Reshaping a Nanobody Interface on Gp37

The surface of Gp37 covered by this nanobody had two parts: a face of β-strands carrying aromatic and charged side chains, and an adjoining, largely nonpolar loop with exposed backbone groups. The structures described here were modelled, and each statement about binding is a prediction drawn from the computed interface, not a measurement.

Target sequence: MAYDVIDAVIDRVRTQCPIFATVDEAWFAAPIDDLGAETPAALIYLAEDGVAGEAETLRPVQAVTLTYGLWILCPHAQFRQARSEVRAALFGHAIDEIHNPLEYRGGQTTDIRGEFIWWREFWTTDTWLHDGPV

Starting nanobody sequence: QVQLQESGGGLVQAGGSLRLSCAVSGSLSSISQVGWYRQAPGKQREFVASIRSSGSTKYRDSVKGRFTISRDNAKNTVYLQMNSLKPEDTAVYYCNADLVSGGRDFTYGIYWGQGTQVTVSS

Folding the sequences together gives this model.
């Protein structure tokens, strides 16, 4: 069972959000002019892997929170629909039985370039670390 | 809260080398990515290289094999080693940091440095 579920989050957005011409993993942290991909685009990355609680003293089990950053890169005219589709796909969705339903943590426009919006938002899920396979 | 300061820019002849530094206030361990971007006069800002907290790197195709990004967590500094410089590398180079911090109050931010000029003469 994979601890980091980024591929599943990407697949969920790709299949449930038809507005996006591109859904992929992001390698950048800031707006760029020459993305090299068709838009509208959703670009996703693991932004943080944080401890949600202390490990159990009698069992090697620890609560963790995974934070995924999601870039929406799209023309102004498609922005509201793009956000609506992402919210419909992710809000309250559980990737599997060991990951809690995804929660929205906020977002903002980071840049506007001509007719395009660079929007970034964050989604979290809680899960458990235990003494099993990685 | 995060401040970035670039240094190491200057004038260099084609074929030469420069090393840019991006000093980060605070701990690099809380920053998910640091990247270098550049903008030449009359051109759009473009991606050059990035490094994640994991150590994973990515490069613009035109700089692969010539530029190397690295980080030194003890010095809270990210470097861009630029070798075999060409006149088309002339630009203002900007450092950028992506901070994401969970906890009681979820926080996030994108931070830019002020830029450092790199000029490559033929």
């Amino acid at each position: 069972m994979a601890y980091d579920v980024i591929d599943a989050v990407i697949d969920r957005v790709r299949t449930q959000c038809p507005i996006f011409a591109t859904v992929d993993e992001a390698w950048f942290a800031a707006p760029i002019d020459d993305l090299g991909a068709e838009t509208p685009a959703a670009l996703i990355y693991l932004a943080e892997d944080g401890v949600a609680g202390e490990a159990e003293t009698l069992r090697p089990v620890q609560a963790v929170t995974l934070t995924y950053g999601l870039w929406i890169l799209c023309p102004h005219a498609q922005f509201r629909q793009a956000r609506s589709e992402v919210r419909a796909a992710l809000f309250g969705h559980a990737i599997d039985e060991i990951h809690n339903p995804l929660e929205y943590r906020g977002g903002q426009t980071t840049d506007i370039r001509g007719e395009f919006i660079w929007w970034r938002e964050f989604w979290t899920t809680d899960t458990w670390l235990h003494d099993g396979p990685v | 809260q995060v401040q970035l300061q670039e240094s190491g820019g200057g004038l260099v002849q084609a074929g030469g080398s420069l090393r840019l530094s991006c000093a980060v206030s605070g701990s690099l361990s809380s920053i998910s990515q640091v990247g270098w971007y550049r903008q030449a006069p009359g051109k759009q800002r473009e991606f050059v290289a990035s490094i994640r907290s994991s150590g994973s790197t990515k490069y613009r195709d035109s700089v692969k094999g010539r530029f190397t990004i690295s980080r030194d967590n003890a010095k809270n500094t990210v470097y861009l080693q630029m070798n075999s410089l060409k006149p088309e590398d002339t630009a203002v180079y900007y450092c950028n940091a992506d901070l994401v911090s969970g906890g009681r109050d979820f926080t996030y931010g994108i931070y830019w440095g002020q830029g450092t000029q790199v000029t490559v003469s033929s």

Residues are numbered sequentially along each chain, without an antibody numbering scheme. At the start, the binder's third complementarity-determining region (CDR3) lay across the target's strands, while CDR1, CDR2 and part of the framework met the target loop around W27 to I32. Each variant was made from the best design so far, called the incumbent, and compared with it.

With F106Y, the predicted hold of the binder on the target loosened greatly. In the incumbent, this CDR3 phenylalanine rested against target T67, R105 and F122. The variant could not be placed reliably on the target, so its contacts are unknown. Tyrosine adds only a hydroxyl, but that group is costly to remove from water unless it finds a hydrogen-bond partner, and this patch may have offered none.

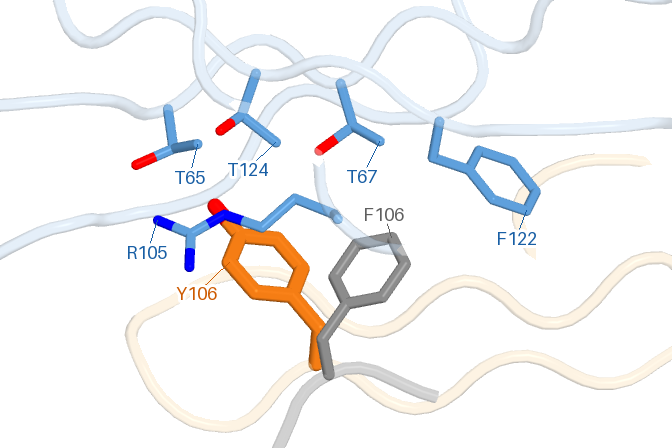
F106Y is shown near target T67, R105 and F122, with the old side chain in gray, the new one in orange and target residues in blue. Here and below, any dashes link polar atoms that lie close in one sampled model; only those that persist from model to model count as bonds in the text.

With A97T, the binder was predicted to hold the target more firmly, and this variant became the incumbent. Neither residue at this position, at the base of CDR3, made a lasting contact with the target. The differences lay in the binder's framework: Y37 gained a hydrogen bond to the backbone of target A30, and R45 no longer sat near the like-charged target R113. Less favorably, binder R45 lost a hydrogen bond to target D33, and binder E46 moved against that same acid. Threonine suits β-strands and may have adjusted how the binder sat, but no direct contact explained the gain.

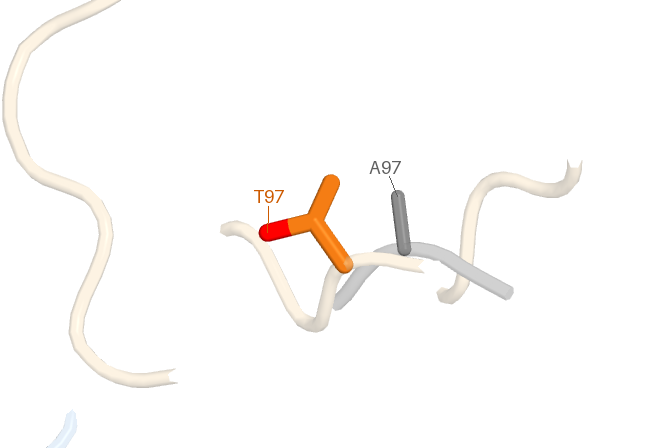
A97T is shown with no target residue close enough to be drawn.

With R52W applied, predicted binding was reduced. The CDR2 arginine had formed a salt bridge with target E25 and a hydrogen bond to the backbone of target A26. Tryptophan gave up both and lay against target W27 and Y45. Binder Q33 also lost its hydrogen bond to the target loop, and binder Y37 shifted its own from target A30 to A29. The new aromatic contacts apparently did not repay the loss of well-matched polar ones.

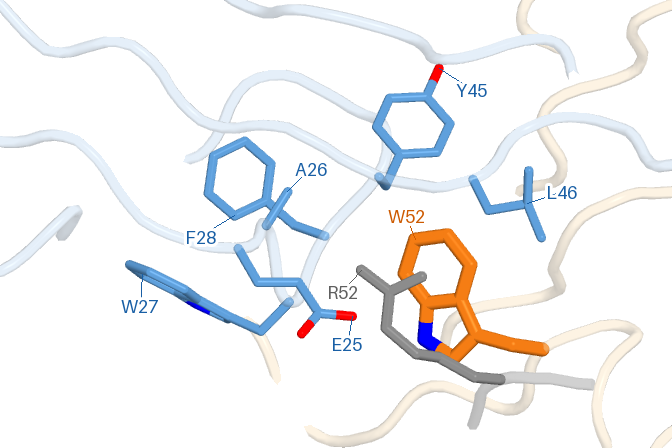
R52W is shown near target E25, A26, W27 and Y45.

With D98N+I110F in place, modelled binding was far weaker than for the incumbent. Both positions lie in CDR3. D98 had made a salt bridge with target R120 and a hydrogen bond to target Y45, while I110 had touched target A30, W71 and R120. No dependable bound arrangement emerged for the variant. Asparagine lacks the charge for a salt bridge, and phenylalanine may have crowded the site, but the two effects could not be separated.

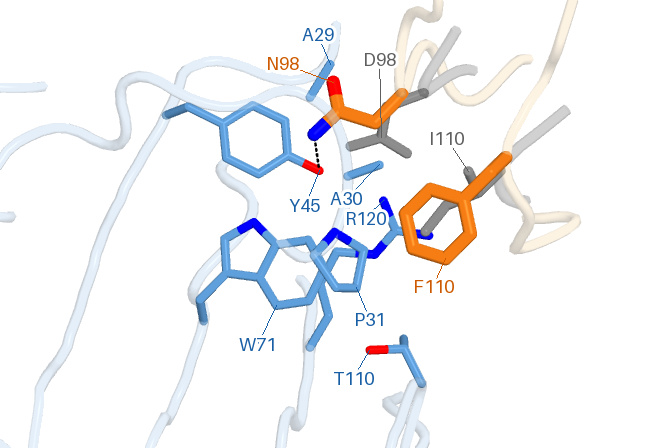
D98N+I110F is shown near target A30, Y45, W71 and R120.

According to the prediction, the S50W variant bound much worse than the incumbent. This CDR2 serine had formed a hydrogen bond with the backbone of target W27, and the variant yielded no trustworthy complex. A side chain as short as serine can reach the opposing backbone only where the chains come close, so there was probably no room for an indole ring.

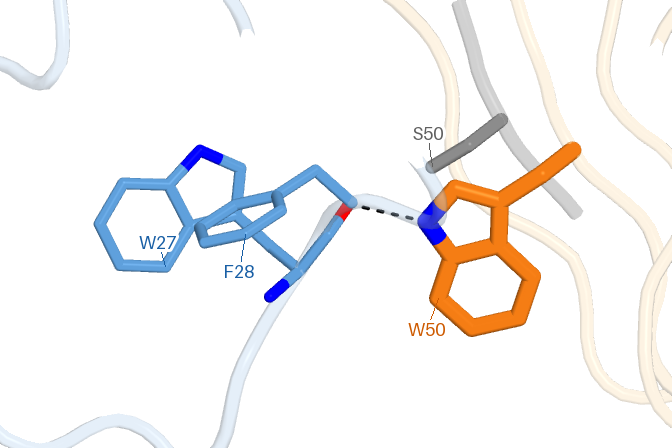
S50W is shown beside target W27 and F28.

After S29A+V100I, the binder was expected to hold on more loosely than the incumbent did. Position 29, in CDR1, had no persistent target contact as either serine or alanine. In CDR3, isoleucine touched target A47 and F122 just as valine had, so its extra carbon reached no new partner. The contacts did not explain the decline, and neither replacement could be singled out.

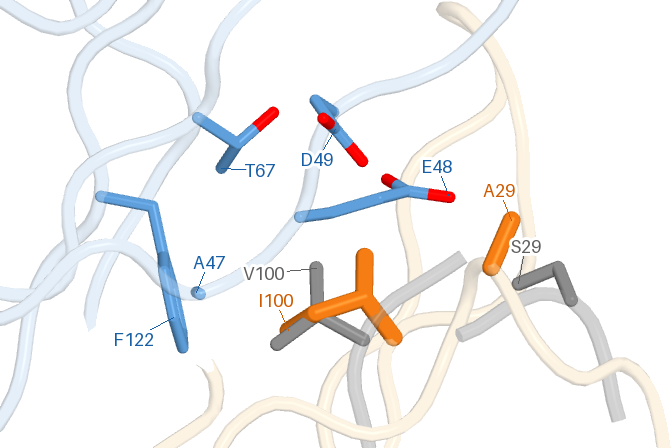
S29A+V100I is shown with target A47, T67 and F122 among the residues drawn.

With F106W, the modelled grip on the target slackened. Tryptophan kept the contact with target R105 but lost those that phenylalanine had made with target T67 and F122. The larger ring system evidently fitted the patch less well, despite having more surface to offer.

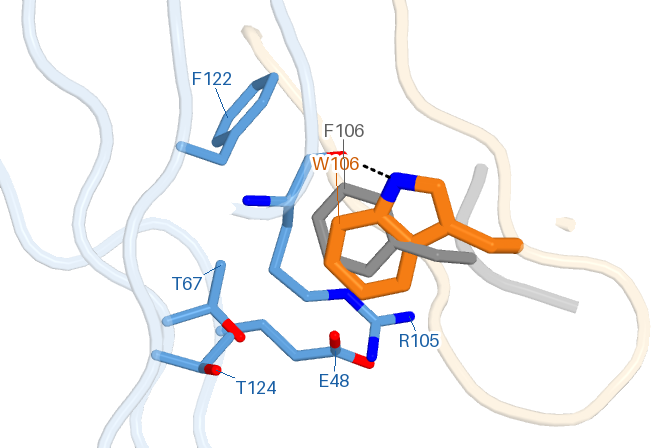
F106W is shown near target T67, R105 and F122.

With F106A, the binder held the target less firmly in the prediction. Alanine only grazed target R105 and reached neither T67 nor F122, and binder Y108 lost touch with target Q108. Binder R104 gained a salt bridge with target E103 and a backbone hydrogen bond to target R105, but these apparently could not make up for the missing ring.

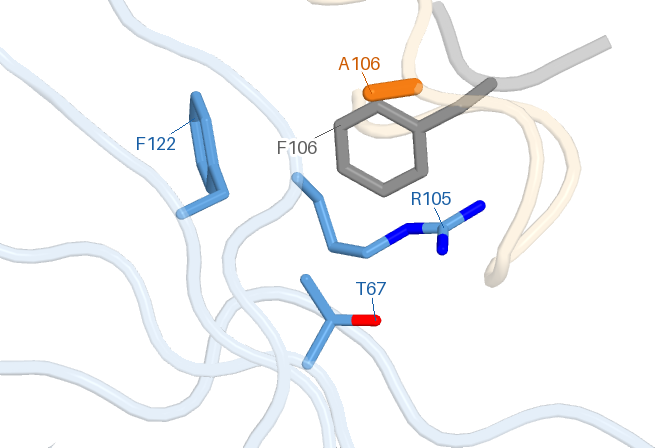
F106A is shown near target T67, R105 and F122.

With K58I applied, computed binding was diminished. The CDR2 lysine had lain against target W27, and isoleucine did so too. Elsewhere, binder R52 drew closer to target E25 and binder I110 lost contact with target R120. These changes gave no clear explanation, although lysine's flexible chain and positive charge may suit an aromatic face better than a short, branched side chain does.

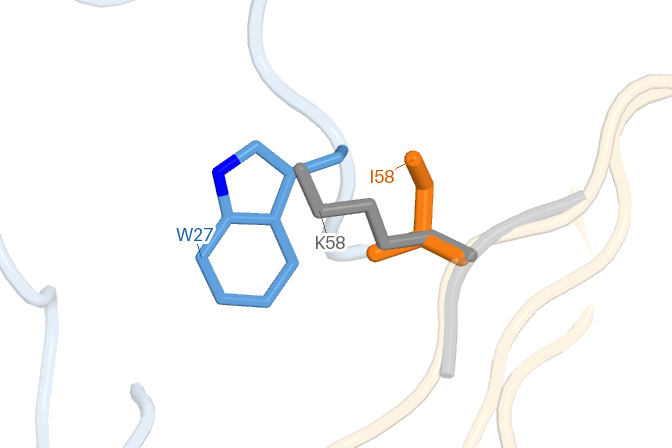
K58I is shown beside target W27.

With F106D in place, predicted binding was far weaker than for the incumbent, and no credible complex was obtained. The nearby target R105 might seem a natural partner for aspartate, but the phenylalanine had also covered target T67 and F122. Across the replacements at this position, changing size with tryptophan or alanine was costly, and introducing a hydroxyl or carboxylate was costlier still. The pattern suggested a site suited to a nonpolar ring of moderate size.

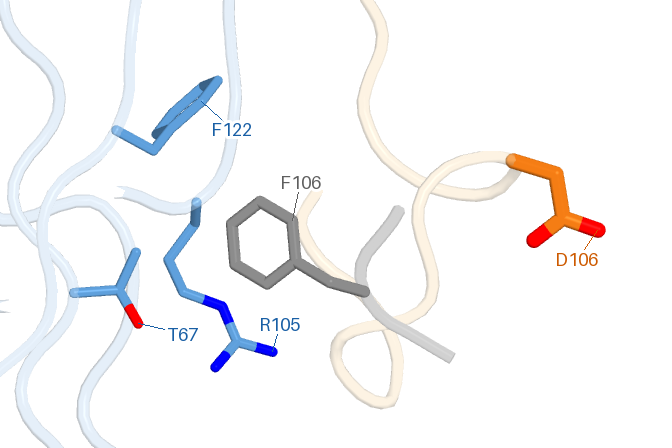
F106D is shown near target T67, R105 and F122, with the variant laid onto the earlier design's pose.

The I110Q variant was predicted to bind worse than the incumbent. Glutamine formed a hydrogen bond to the backbone of target A29 but gave up isoleucine's contacts with target A30, W71 and R120. Binder S32 also lost contact with target A47. A hydrogen bond at an interface often merely replaces one to water, which may be why it did not compensate for the lost nonpolar contact.

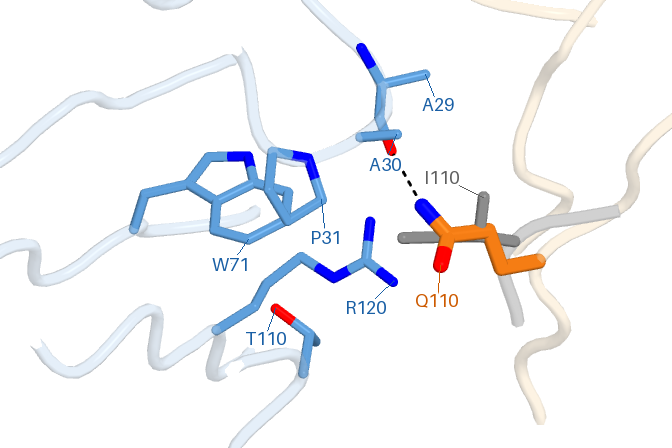
I110Q is shown near target A29, A30, W71 and R120.

After S53R+V100A, the modelled binder held on more tightly than the incumbent did, and both replacements were carried forward. In CDR2, serine had made no sustained target contact, whereas arginine reached target D49 and formed a salt bridge. In CDR3, alanine kept valine's contact with target F122 but lost the one with A47. Binder Q33 and I110 also lost contact with target A29 and R120, respectively. The added charge pair is a plausible source of the gain, but neither replacement was tested alone.

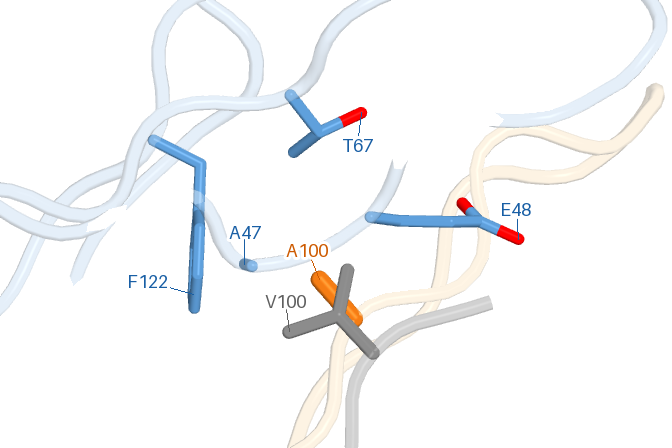
V100A is shown near target A47, E48, T67 and F122.

With Q33I, the predicted hold on the target tightened, and the variant became the incumbent. The CDR1 glutamine had offered a hydrogen bond to the backbone of target F28. Isoleucine gave this up and nestled among target A26, W27, F28, A29 and Y45, while binder D98 and Y108 settled against target R120. Filling this largely nonpolar recess between loop and strand was apparently worth more than the hydrogen bond.

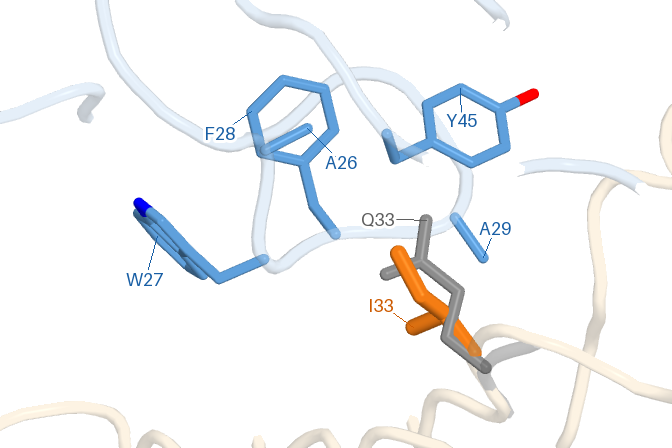
Q33I is shown among target A26, W27, F28, A29 and Y45.

With S32I+I33Y, the binder was computed to hold the target much less firmly. In CDR1, S32 had by now been hydrogen bonded to the backbone of target L46; isoleucine lost that bond and lay against target L46, A47 and E48. Tyrosine at position 33 kept the loop contacts and added a hydrogen bond to the backbone of target A26, but no longer touched target Y45. Binder R52, N96 and D98 also lost close contact with target W27, A29 and R120, respectively. The two larger side chains may have wedged the surfaces apart, though their shares of the loss are unknown.

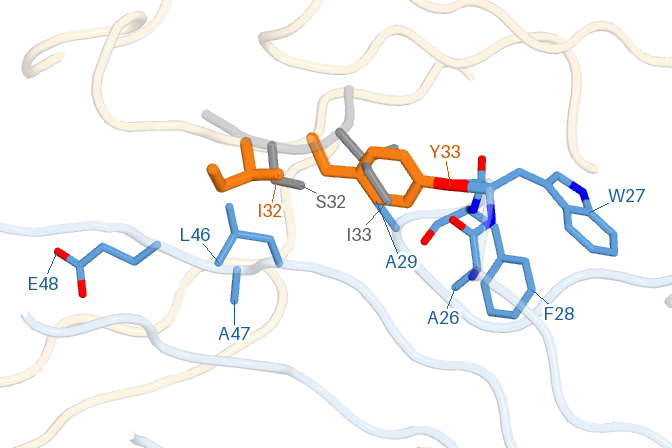
S32I+I33Y is shown near target A26, W27, F28, A29, L46 and A47.

With D98M+S101A applied, predicted binding was reduced. In CDR3, methionine touched target A29, Y45 and W71, but could make neither aspartate's salt bridge with target R120 nor its hydrogen bond to target Y45. Position 101 only brushed target E48, before and after. Binder F106 also lost contact with target T67. The lost polar interactions are the likelier cause, and both variants lacking D98 fared worse, but each carried a second replacement.

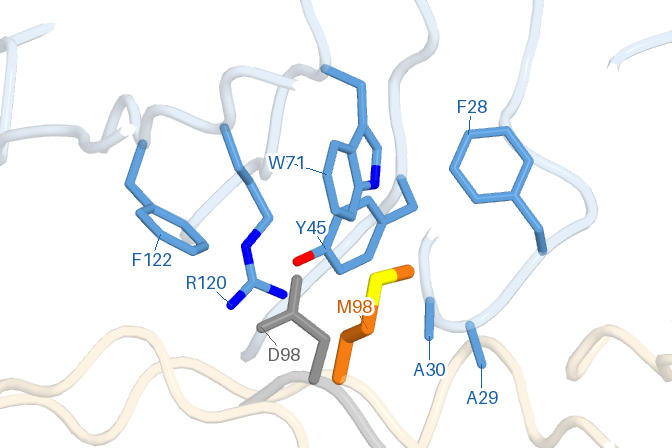
D98M is shown near target A29, Y45, W71 and R120.

The best design overall carried Q33I+S53R+A97T+V100A. It was predicted to bind far better than the starting nanobody, and its interface was modelled with confidence.

Final nanobody sequence: QVQLQESGGGLVQAGGSLRLSCAVSGSLSSISIVGWYRQAPGKQREFVASIRRSGSTKYRDSVKGRFTISRDNAKNTVYLQMNSLKPEDTAVYYCNTDLASGGRDFTYGIYWGQGTQVTVSS

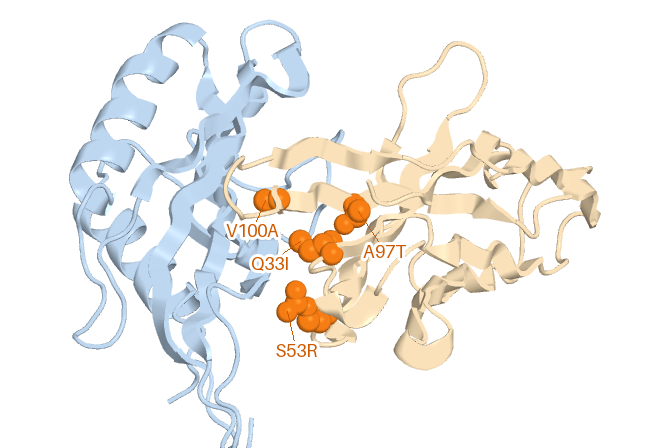
The whole final complex is shown with the target in pale blue, the binder in pale orange and the side chains that differ from the start as orange spheres.

For this target, the predictions favor nonpolar side chains of fitting size at three binder positions: isoleucine at 33 between the target loop and Y45, phenylalanine at 106 over target T67, R105 and F122, and isoleucine at 110 beside target A30. They favor complementary charges as well: R52 opposite target E25 and, on evidence from paired replacements only, R53 opposite target D49 and D98 opposite target R120. Serine suited binder position 50, and probably 32, where it met the target's backbone. Lysine was preferred to isoleucine at 58 beside target W27, alanine sufficed at 100, and threonine at 97 seemed to help indirectly. Binder Y37, Y108 and W112 also supported the interface but were never varied. The predictions argue against polar groups at 106 or 110, against added bulk where the chains already meet closely, and against trading a salt bridge for nonpolar contact.